# Mutating a nanobody against THEM4

The target is the acyl-coenzyme A thioesterase THEM4 from Actinomycetota.

Target sequence: MSTRTELPPPAPLPVLPTGGDGPMGPHGSGCFGCGPEHPSGLHLAFVRTGDVIRATVHLGKRFQGAPGLAHGGIVSTILDDLSGAVPVALGQRAVTAKLEVDFTAPVLLGRDLVAEAWLETFEGRKIRIVSRLLDDGRVLAVGRALFLTVPREHFAGPAASASASSIAP

Starting nanobody, numbered sequentially like the target: QVQLQESGGGLVQAGGSLRLSCAASGTTDDIIITGWYRQAPGKERELVAGINNYGDTRYADSVKSRFTISRDNAKNTVYLQMNSLKPEDTAVYYCAALVALGTLTQYWGQGTQVTVSS

Modelled complex:
């Protein structure tokens, strides 16, 4: 998958209305990916650094697919949920319309991994986002997502986040 | 191309009020965020308030509860109502609009001076 692992550079993210660098809040307390109180979730914590949003990821045996490896669906959930923080940084409400994941190397359980996502393009309702999962700098998977912006009433309730945005519903 | 025209600046006594306006013209359909920044002499430009295309707002801590950002229903003018003004609010205030048309481009107005006398 050589050409599909070559990623575009990050597009700039605004300071308004989500603020700048630092921790970003979860989509909601019940989110499987980032909800801090989800009983069985991944508990991802997103941090914005410039134009890139990152999470540290540690996957124990409960996320196993093949022996010793994380389930591909769990990897896909990480990339989808992290990618969803990019529209939040843009002050936009959006939903995943498409997620394409290239699995380029094994994702081992028990490793301290880094996931990263950034904006590729934003035009009309279409927000295109690139993501990757890394083990000590080695790319293990690449995500390419299309998010579509939606009206305010599409989501229930406001998002609470460290980005401290009144943009959150 | 987007053009931004600020108005409403001036000299005001501490404790007074001003209302700034930012009129946008040109290709305004793809503006996703409009905001106000300010810059005092010798200081970096800082965010004051922002409003997105959904009407959601954000404020700097230093102006929270005193300033209100709003948008005209015609959707081409954004206002900053500044109440309980303090001498430290003295700055040039700039309107900025972030446009999403493939890439993200930020456009700036010329600025309007706000001076708060003690």
């Amino acid at each position: 998958m050589s050409t599909r692992t070559e990623l575009p550079p990050p597009a700039p993210l605004p300071v308004l209305p989500t603020g700048g660098d630092g921790p970003m809040g979860p989509h909601g307390s019940g989110c499987f990916g980032c909800g801090p109180e989800h009983p069985s979730g991944l508990h991802l914590a997103f941090v914005r650094t410039g134009d890139v949003i990152r999470a540290t990821v540690h996957l124990g045996k409960r996320f196993q697919g093949a022996p010793g490896l994380a389930h591909g669906g769990i990897v896909s959930t990480i990339l989808d949920d992290l990618s969803g923080a990019v529209p939040v940084a843009l002050g936009q409400r959006a939903v995943t319309a498409k997620l394409e994941v290239d699995f380029t190397a094994p994702v081992l359980l028990g490793r301290d991994l880094v996931a990263e996502a950034w904006l590729e393009t934003f035009e009309g309702r279409k927000i295109r986002i690139v993501s990757r999962l890394l083990d000590d700098g080695r790319v293990l998977a690449v995500g390419r997502a299309l998010f579509l912006t939606v009206p305010r009433e599409h989501f229930a309730g406001p998002a609470a986040s460290a980005s401290a945005s009144s943009i959150a519903p | 191309q987007v053009q931004l025209q600020e108005s409403g600046g001036g000299l005001v006594q501490a404790g007074g009020s001003l209302r700034l306006s930012c009129a946008a013209s040109g290709t305004t359909d793809d503006i996703i965020i409009t905001g106000w920044y300010r810059q005092a002499p010798g200081k970096e430009r800082e965010l004051v308030a922002g409003i997105n295309n959904y009407g959601d707002t954000r404020y700097a801590d230093s102006v929270k509860s005193r300033f209100t950002i709003s948008r005209d229903n015609a959707k081409n003018t954004v206002y900053l109502q500044m109440n309980s003004l303090k001498p430290e609010d003295t700055a040039v205030y700039y309107c900025a609009a972030l446009v999403a048309l493939g890439t993200l481009t930020q456009y700036w107005g010329q600025g309007t001076q706000v001076t708060v006398s003690s």

All structures and outcomes here come from computed predictions of the interface, not from measurement.

## G to E at position 50, D to W at position 56

What happens when CDR2 takes both of these larger side chains? The pair is predicted to be very damaging, so the starting design remains the baseline. There, G50 has no steady contact and D56 forms a salt bridge with target R152. Tryptophan cannot supply that negative charge, but the mutant has no reliable modelled pose, and either mutation could be responsible.

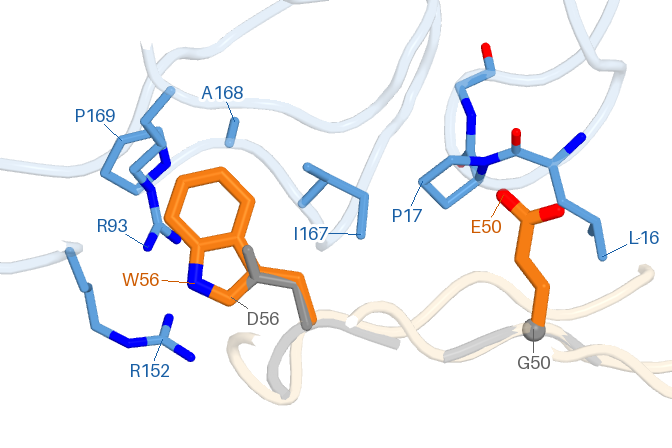
G to E at position 50 and D to W at position 56, laid onto the earlier pose near target L16, P17, R93 and R152, with old side chains gray, new ones orange and target residues blue. Each close-up shows one of several predicted models, with close polar atoms joined by dashes; some don't hold up in repeat predictions, and the text doesn't count them.

## N to D at position 52

Can an acid replace this CDR2 amide? Predicted binding is weaker. N52 hydrogen-bonds to the backbone of target G91, whereas D52 only grazes that residue. Aspartate has no side-chain hydrogen to donate, and its charge may be unwelcome here. A new backbone hydrogen bond between binder L101 and target F122 does not make up the difference.

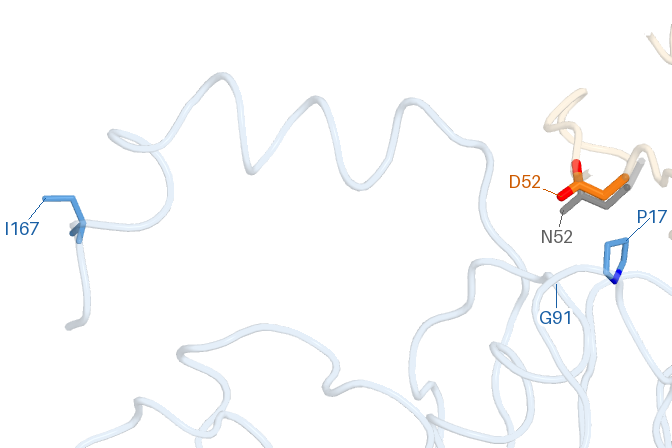
N to D at position 52, with target P17, G91 and I167.

## Y to F at position 54, T to L at position 57

How does a more hydrophobic CDR2 fare? This mutant is predicted to bind worse. Y54 lies against target Q92, R93, V150, P151 and R152, and hydrogen-bonds to the backbones of R93 and V150, while its own backbone bonds to R152. F54 keeps only the packing with Q92, V150 and P151.

L57 adds just a faint touch on target A168, and binder I33 loses target L16. The missing tyrosine hydroxyl is a plausible cause, though it is not isolated.

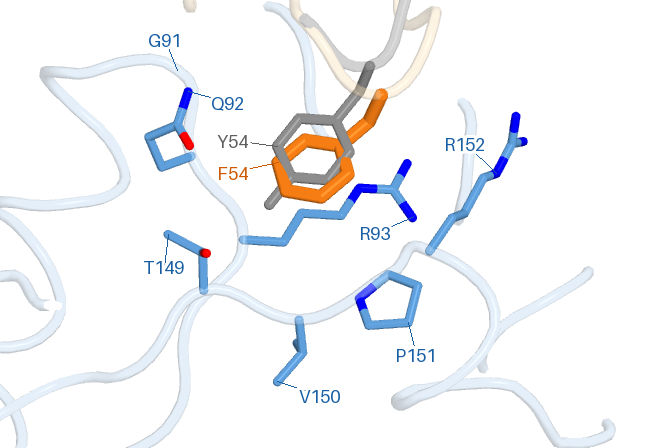
Y to F at position 54, with target Q92, R93, V150, P151 and R152.

## L to T at position 101, Q to R at position 106

What do two polar replacements in CDR3 bring? They give a predicted gain, and both enter the baseline. L101 rests against target E123, while the smaller T101 only brushes F122 and E123. R106 comes lightly against target P14, where Q106 has no steady partner. These faint contacts do not explain the gain or show which mutation earns it.

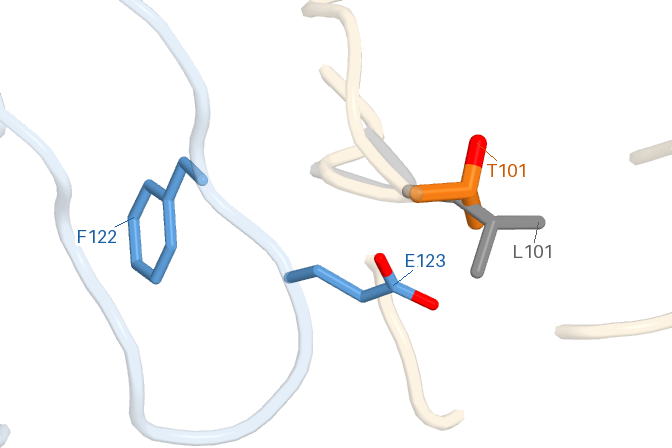
L to T at position 101, with target F122 and E123.

## Y to S at position 54, D to H at position 56

Can CDR2 take serine and histidine at these positions? The result is a large predicted loss. Serine is too short to fill the tyrosine's place along target Q92, R93, P151 and R152. Histidine removes the charge of D56, which in this baseline pairs with target R93. The mutant cannot be placed with confidence, so these explanations remain inferences.

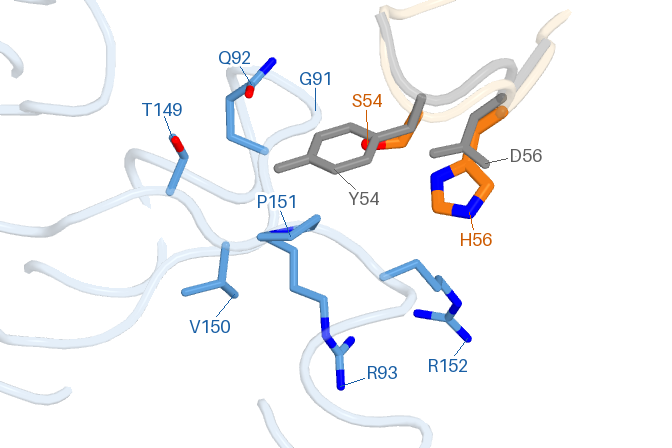
Y to S at position 54 and D to H at position 56, with target Q92, R93, P151 and R152.

## N to K at position 53

Does lysine suit this CDR2 position? It is expected to hurt. Both N53 and K53 hydrogen-bond to target Q92, so the contacts leave the loss unexplained. A flexible, positive side chain may be a poor match for a region holding target R93 and R152.

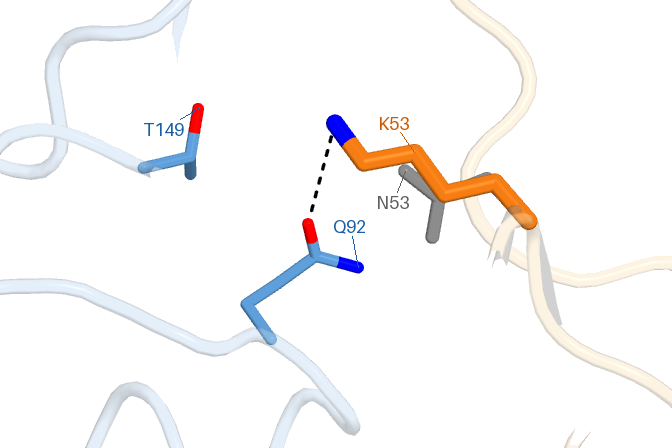
N to K at position 53, with target Q92 and T149.

## T to V at position 103, L to D at position 104

What follows when one CDR3 residue loses polarity and its neighbor gains a charge? Predicted binding is far weaker, and no dependable pose emerges. In the baseline, T103 only skims target F122, while L104 nestles against L119 and F122. Putting a carboxylate on that hydrophobic patch is the likelier problem, although the valine may contribute.

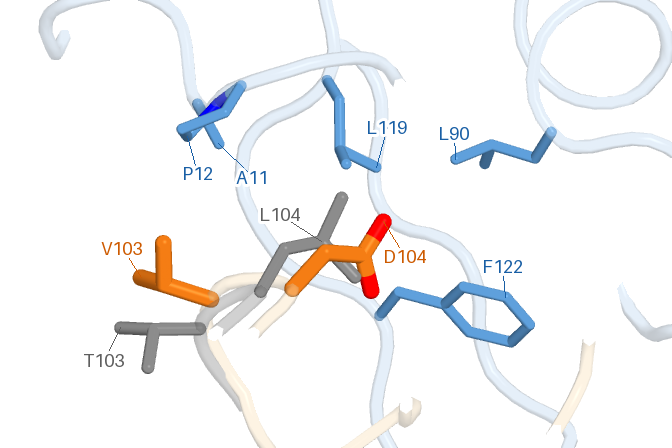
T to V at position 103 and L to D at position 104, with target P12, L90, L119 and F122.

## A to V at position 100, R to M at position 106

Does CDR3 benefit from more hydrophobic side chains? The pair is predicted to be damaging. V100 extends the alanine's contact with target F122 to E123 and G124, while M106 gives up the light touch on target P14.

Elsewhere, binder R58 gains a hydrogen bond to the backbone of target P17. However, binder G102 loses its backbone bond with target F122, and Y54 loses its contact with P151 and its backbone bond to R152. The extra bulk may shift the binder, but the two mutations cannot be separated.

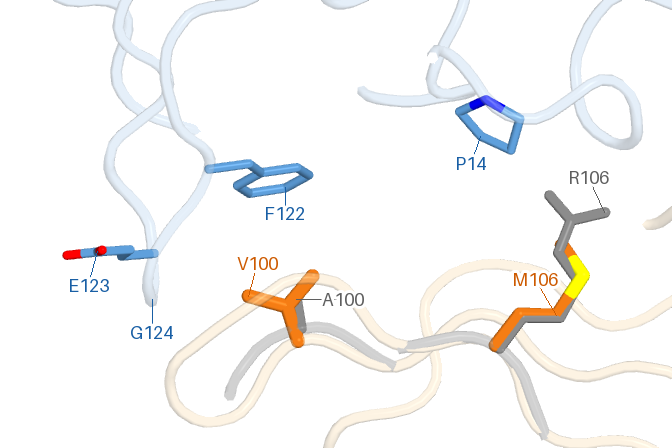
A to V at position 100 and R to M at position 106, with the old binder laid onto the new pose beside target P14, F122, E123 and G124.

## Y to R at position 54

Can arginine stand in for the CDR2 tyrosine? This mutant is predicted to bind much worse. R54 still lies along target Q92 and R93 and bonds to the backbone of V150, but the tyrosine's other contacts vanish. Its positive charge also sits near target R93 and R152, which suggests repulsion. Binder R58 gains a bond to the backbone of target P17, evidently too little to compensate.

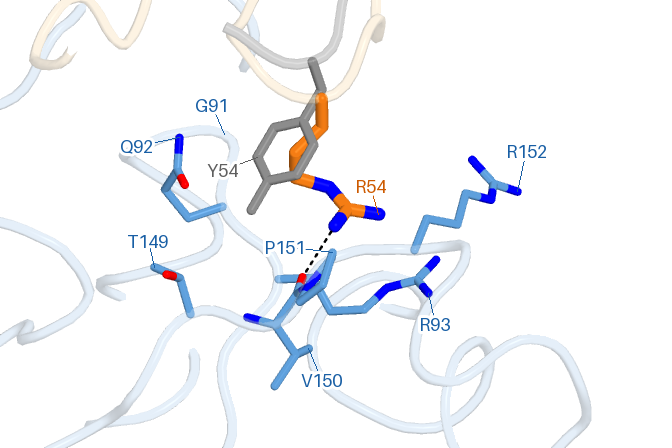
Y to R at position 54, with target Q92, R93, V150 and R152.

## Y to F at position 54, T to L at position 101

What if phenylalanine in CDR2 accompanies a return to leucine in CDR3? The combination is expected to hurt badly. Phenylalanine lacks the hydroxyl that lets Y54 bond to the backbones of target R93 and V150, and leucine undoes half of the earlier gainful pair, next to target F122 and E123. With no trustworthy pose, their shares of the loss are unknown.

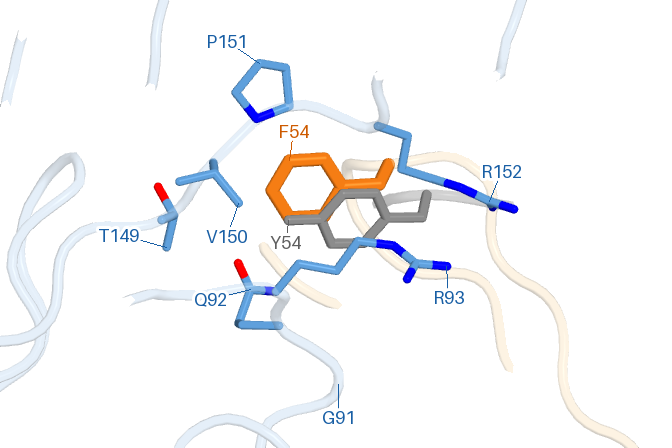
Y to F at position 54, with target Q92, R93, V150, P151 and R152.

## R to S at position 58

What does shortening this CDR2 side chain do? It is predicted to be advantageous, and S58 joins the baseline. R58 leans on target L16 and P17 and hydrogen-bonds to the backbone of T18, whereas serine keeps only P17. Fewer contacts hardly explain a gain, but a small residue may fit this target loop more easily.

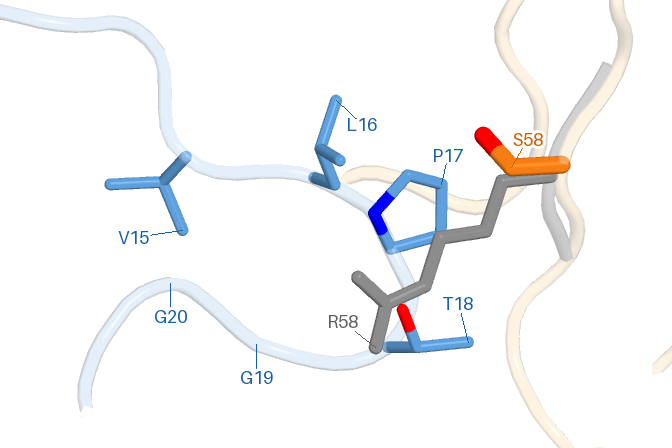
R to S at position 58, with target L16, P17 and T18.

## D to S at position 56

Does serine also work two places earlier in CDR2? Here it brings a predicted loss. D56 forms a salt bridge with target R152, and S56 finds no lasting partner. Because this mutation comes alone, it is the clearest evidence that the negative charge is useful.

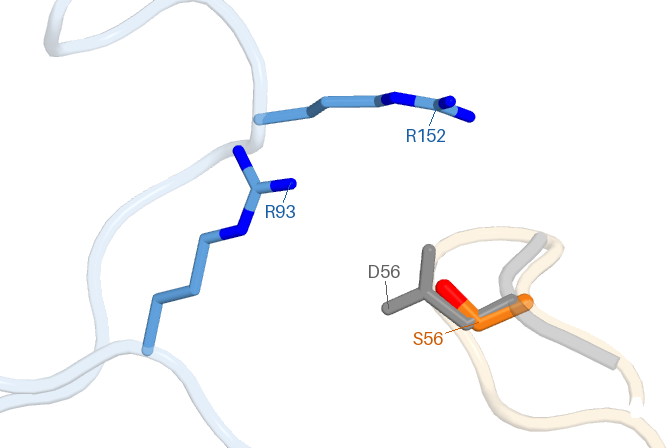
D to S at position 56, with target R93 and R152.

## S to T at position 58

How much does one added methyl group in CDR2 matter? Predicted binding is weaker, and serine stays. Both residues sit against target P17, so the contacts offer no explanation. Threonine's branched shape may be harder to accommodate there.

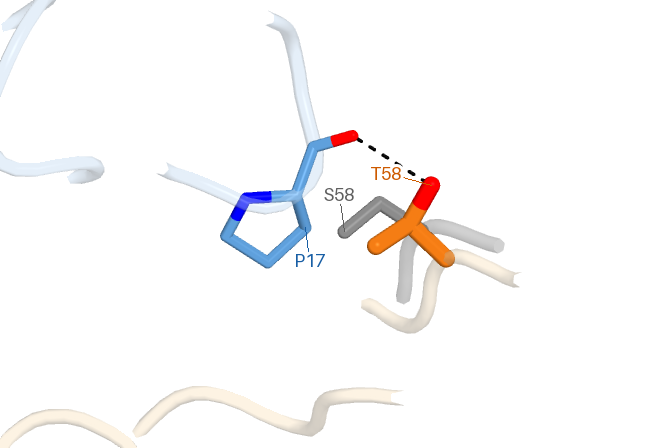
S to T at position 58, with target P17.

## D to S at position 30, N to T at position 52

What comes of placing small hydroxyl residues in CDR1 and CDR2? The mutant is predicted to bind better, and both mutations pass into the baseline. S30 drops the aspartate's faint contact with target G124. T52 only grazes target G91, giving up the asparagine's hydrogen bond to its backbone.

The contacts do not account for the gain, and neither mutation can claim it alone. That hydrogen bond does seem dispensable, so its loss may not be why aspartate fares worse at position 52.

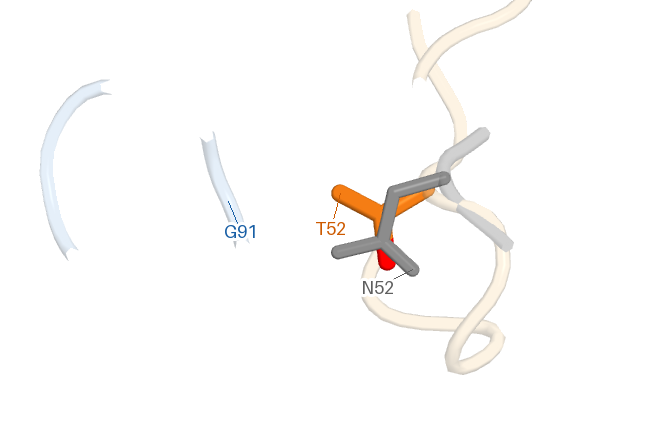
N to T at position 52, with target G91.

## Y to H at position 54, Y to F at position 59

Can both CDR2 tyrosines give way to other rings? Together the mutations are expected to hurt. H54 stays against target Q92 and R93, keeps the bonds to the backbones of R93 and V150, and adds one to Q92, but loses P151 and R152. F59 skims target P17, where Y59 also brushes T18. Binder T52 settles more closely against target G91.

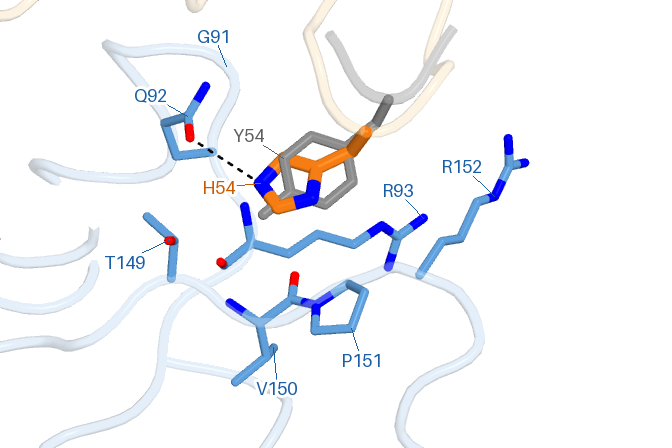
Y to H at position 54, with target Q92, R93, V150, P151 and R152.

## Y to H at position 54

And how does histidine fare by itself? It too is predicted to be damaging, with the same contacts at binder positions 54 and 52. The histidine therefore suffices for a loss without the mutation at position 59. Hydrogen bonding alone seems inadequate, and the larger tyrosine ring probably matters for reaching target P151 and R152.

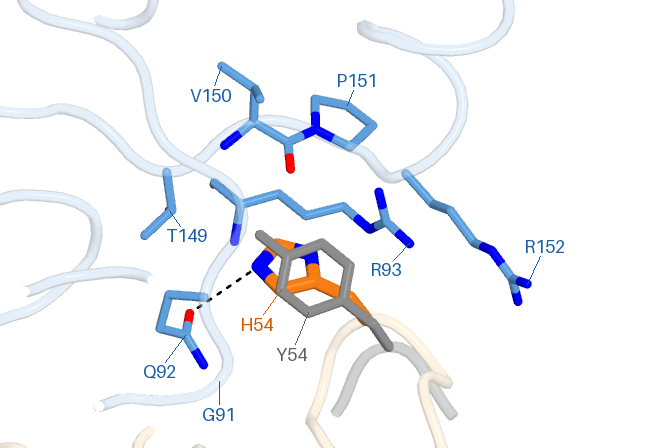
Y to H at position 54, with target Q92, R93, V150, P151 and R152.

## L to F at position 104

Is an aromatic ring welcome at this CDR3 position? It produces a large predicted loss. F104 keeps the leucine's contacts with target L119 and F122 and adds P12 and L90. Binder T52 and Y54 also gain packing with target G91 and V150, respectively, yet binder D56 loses its salt bridge with target R152. The bulkier ring may nudge the whole binder out of its favored position.

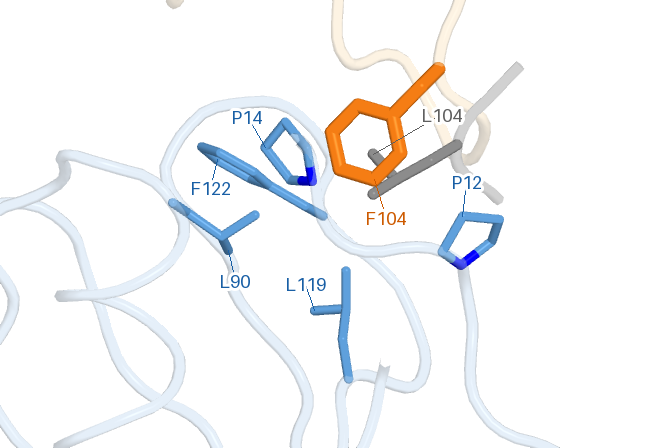
L to F at position 104, with target P12, L90, L119 and F122.

## I to L at position 33, L to G at position 104

What about a reshaped side chain in CDR1 and none at this CDR3 position? The mutant is predicted to bind far worse, and its pose is uncertain. In the baseline, I33 rests on target P14 and L104 covers L119 and F122. Glycine offers no side chain to cover that patch, which is the likelier cause, though the change at position 33 is not tested alone.

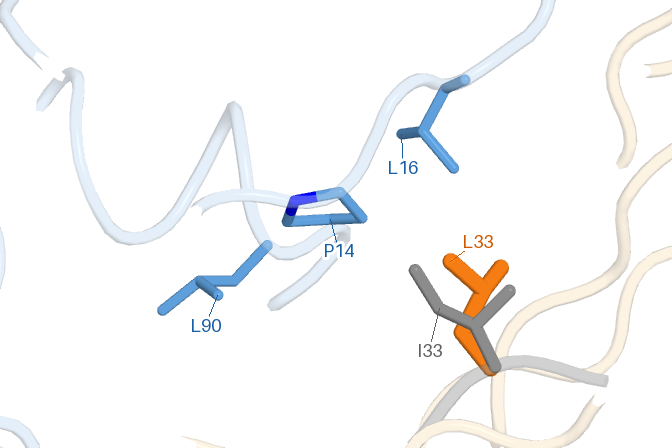
I to L at position 33, with target P14, L16 and L90.

## What this target wants from a binder

The best design carries D to S at position 30, N to T at position 52, R to S at position 58, L to T at position 101 and Q to R at position 106. Its interface is modelled with confidence, and its predicted binding is far stronger than that of the start.

Final sequence: QVQLQESGGGLVQAGGSLRLSCAASGTTDSIIITGWYRQAPGKERELVAGITNYGDTSYADSVKSRFTISRDNAKNTVYLQMNSLKPEDTAVYYCAALVATGTLTRYWGQGTQVTVSS

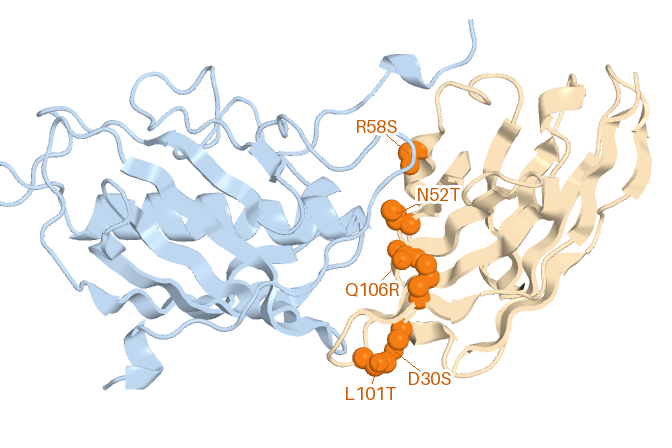
The whole final complex, with the target pale blue, the binder pale orange and side chains that differ from the start as orange spheres.

In CDR2, the predictions favor tyrosine at position 54, whose ring lies along target Q92, R93, P151 and R152 while its hydroxyl bonds to the target backbone. They also favor aspartate at 56 to pair with target R93 and R152, asparagine at 53 to bond with Q92, and a small serine at 58 against P17.

Around target F122, they favor leucine at binder position 104, which also covers L119. The best design keeps I32 and A100 against F122 and a backbone hydrogen bond to it from G102. Binder I33 and L98 meet target P14, and framework L47 meets L16 and P17. Binder S30 with T52, and T101 with R106, are favored only as pairs.

The predictions argue against positive charge at binder positions 53 and 54, aspartate at 52, removing the acid at 56, and replacing L104 with something bulkier or, less certainly, charged or tiny. Extra contacts are no guide by themselves, since the mutants that add them at positions 100 and 104 lose polar bonds elsewhere and are predicted to bind worse.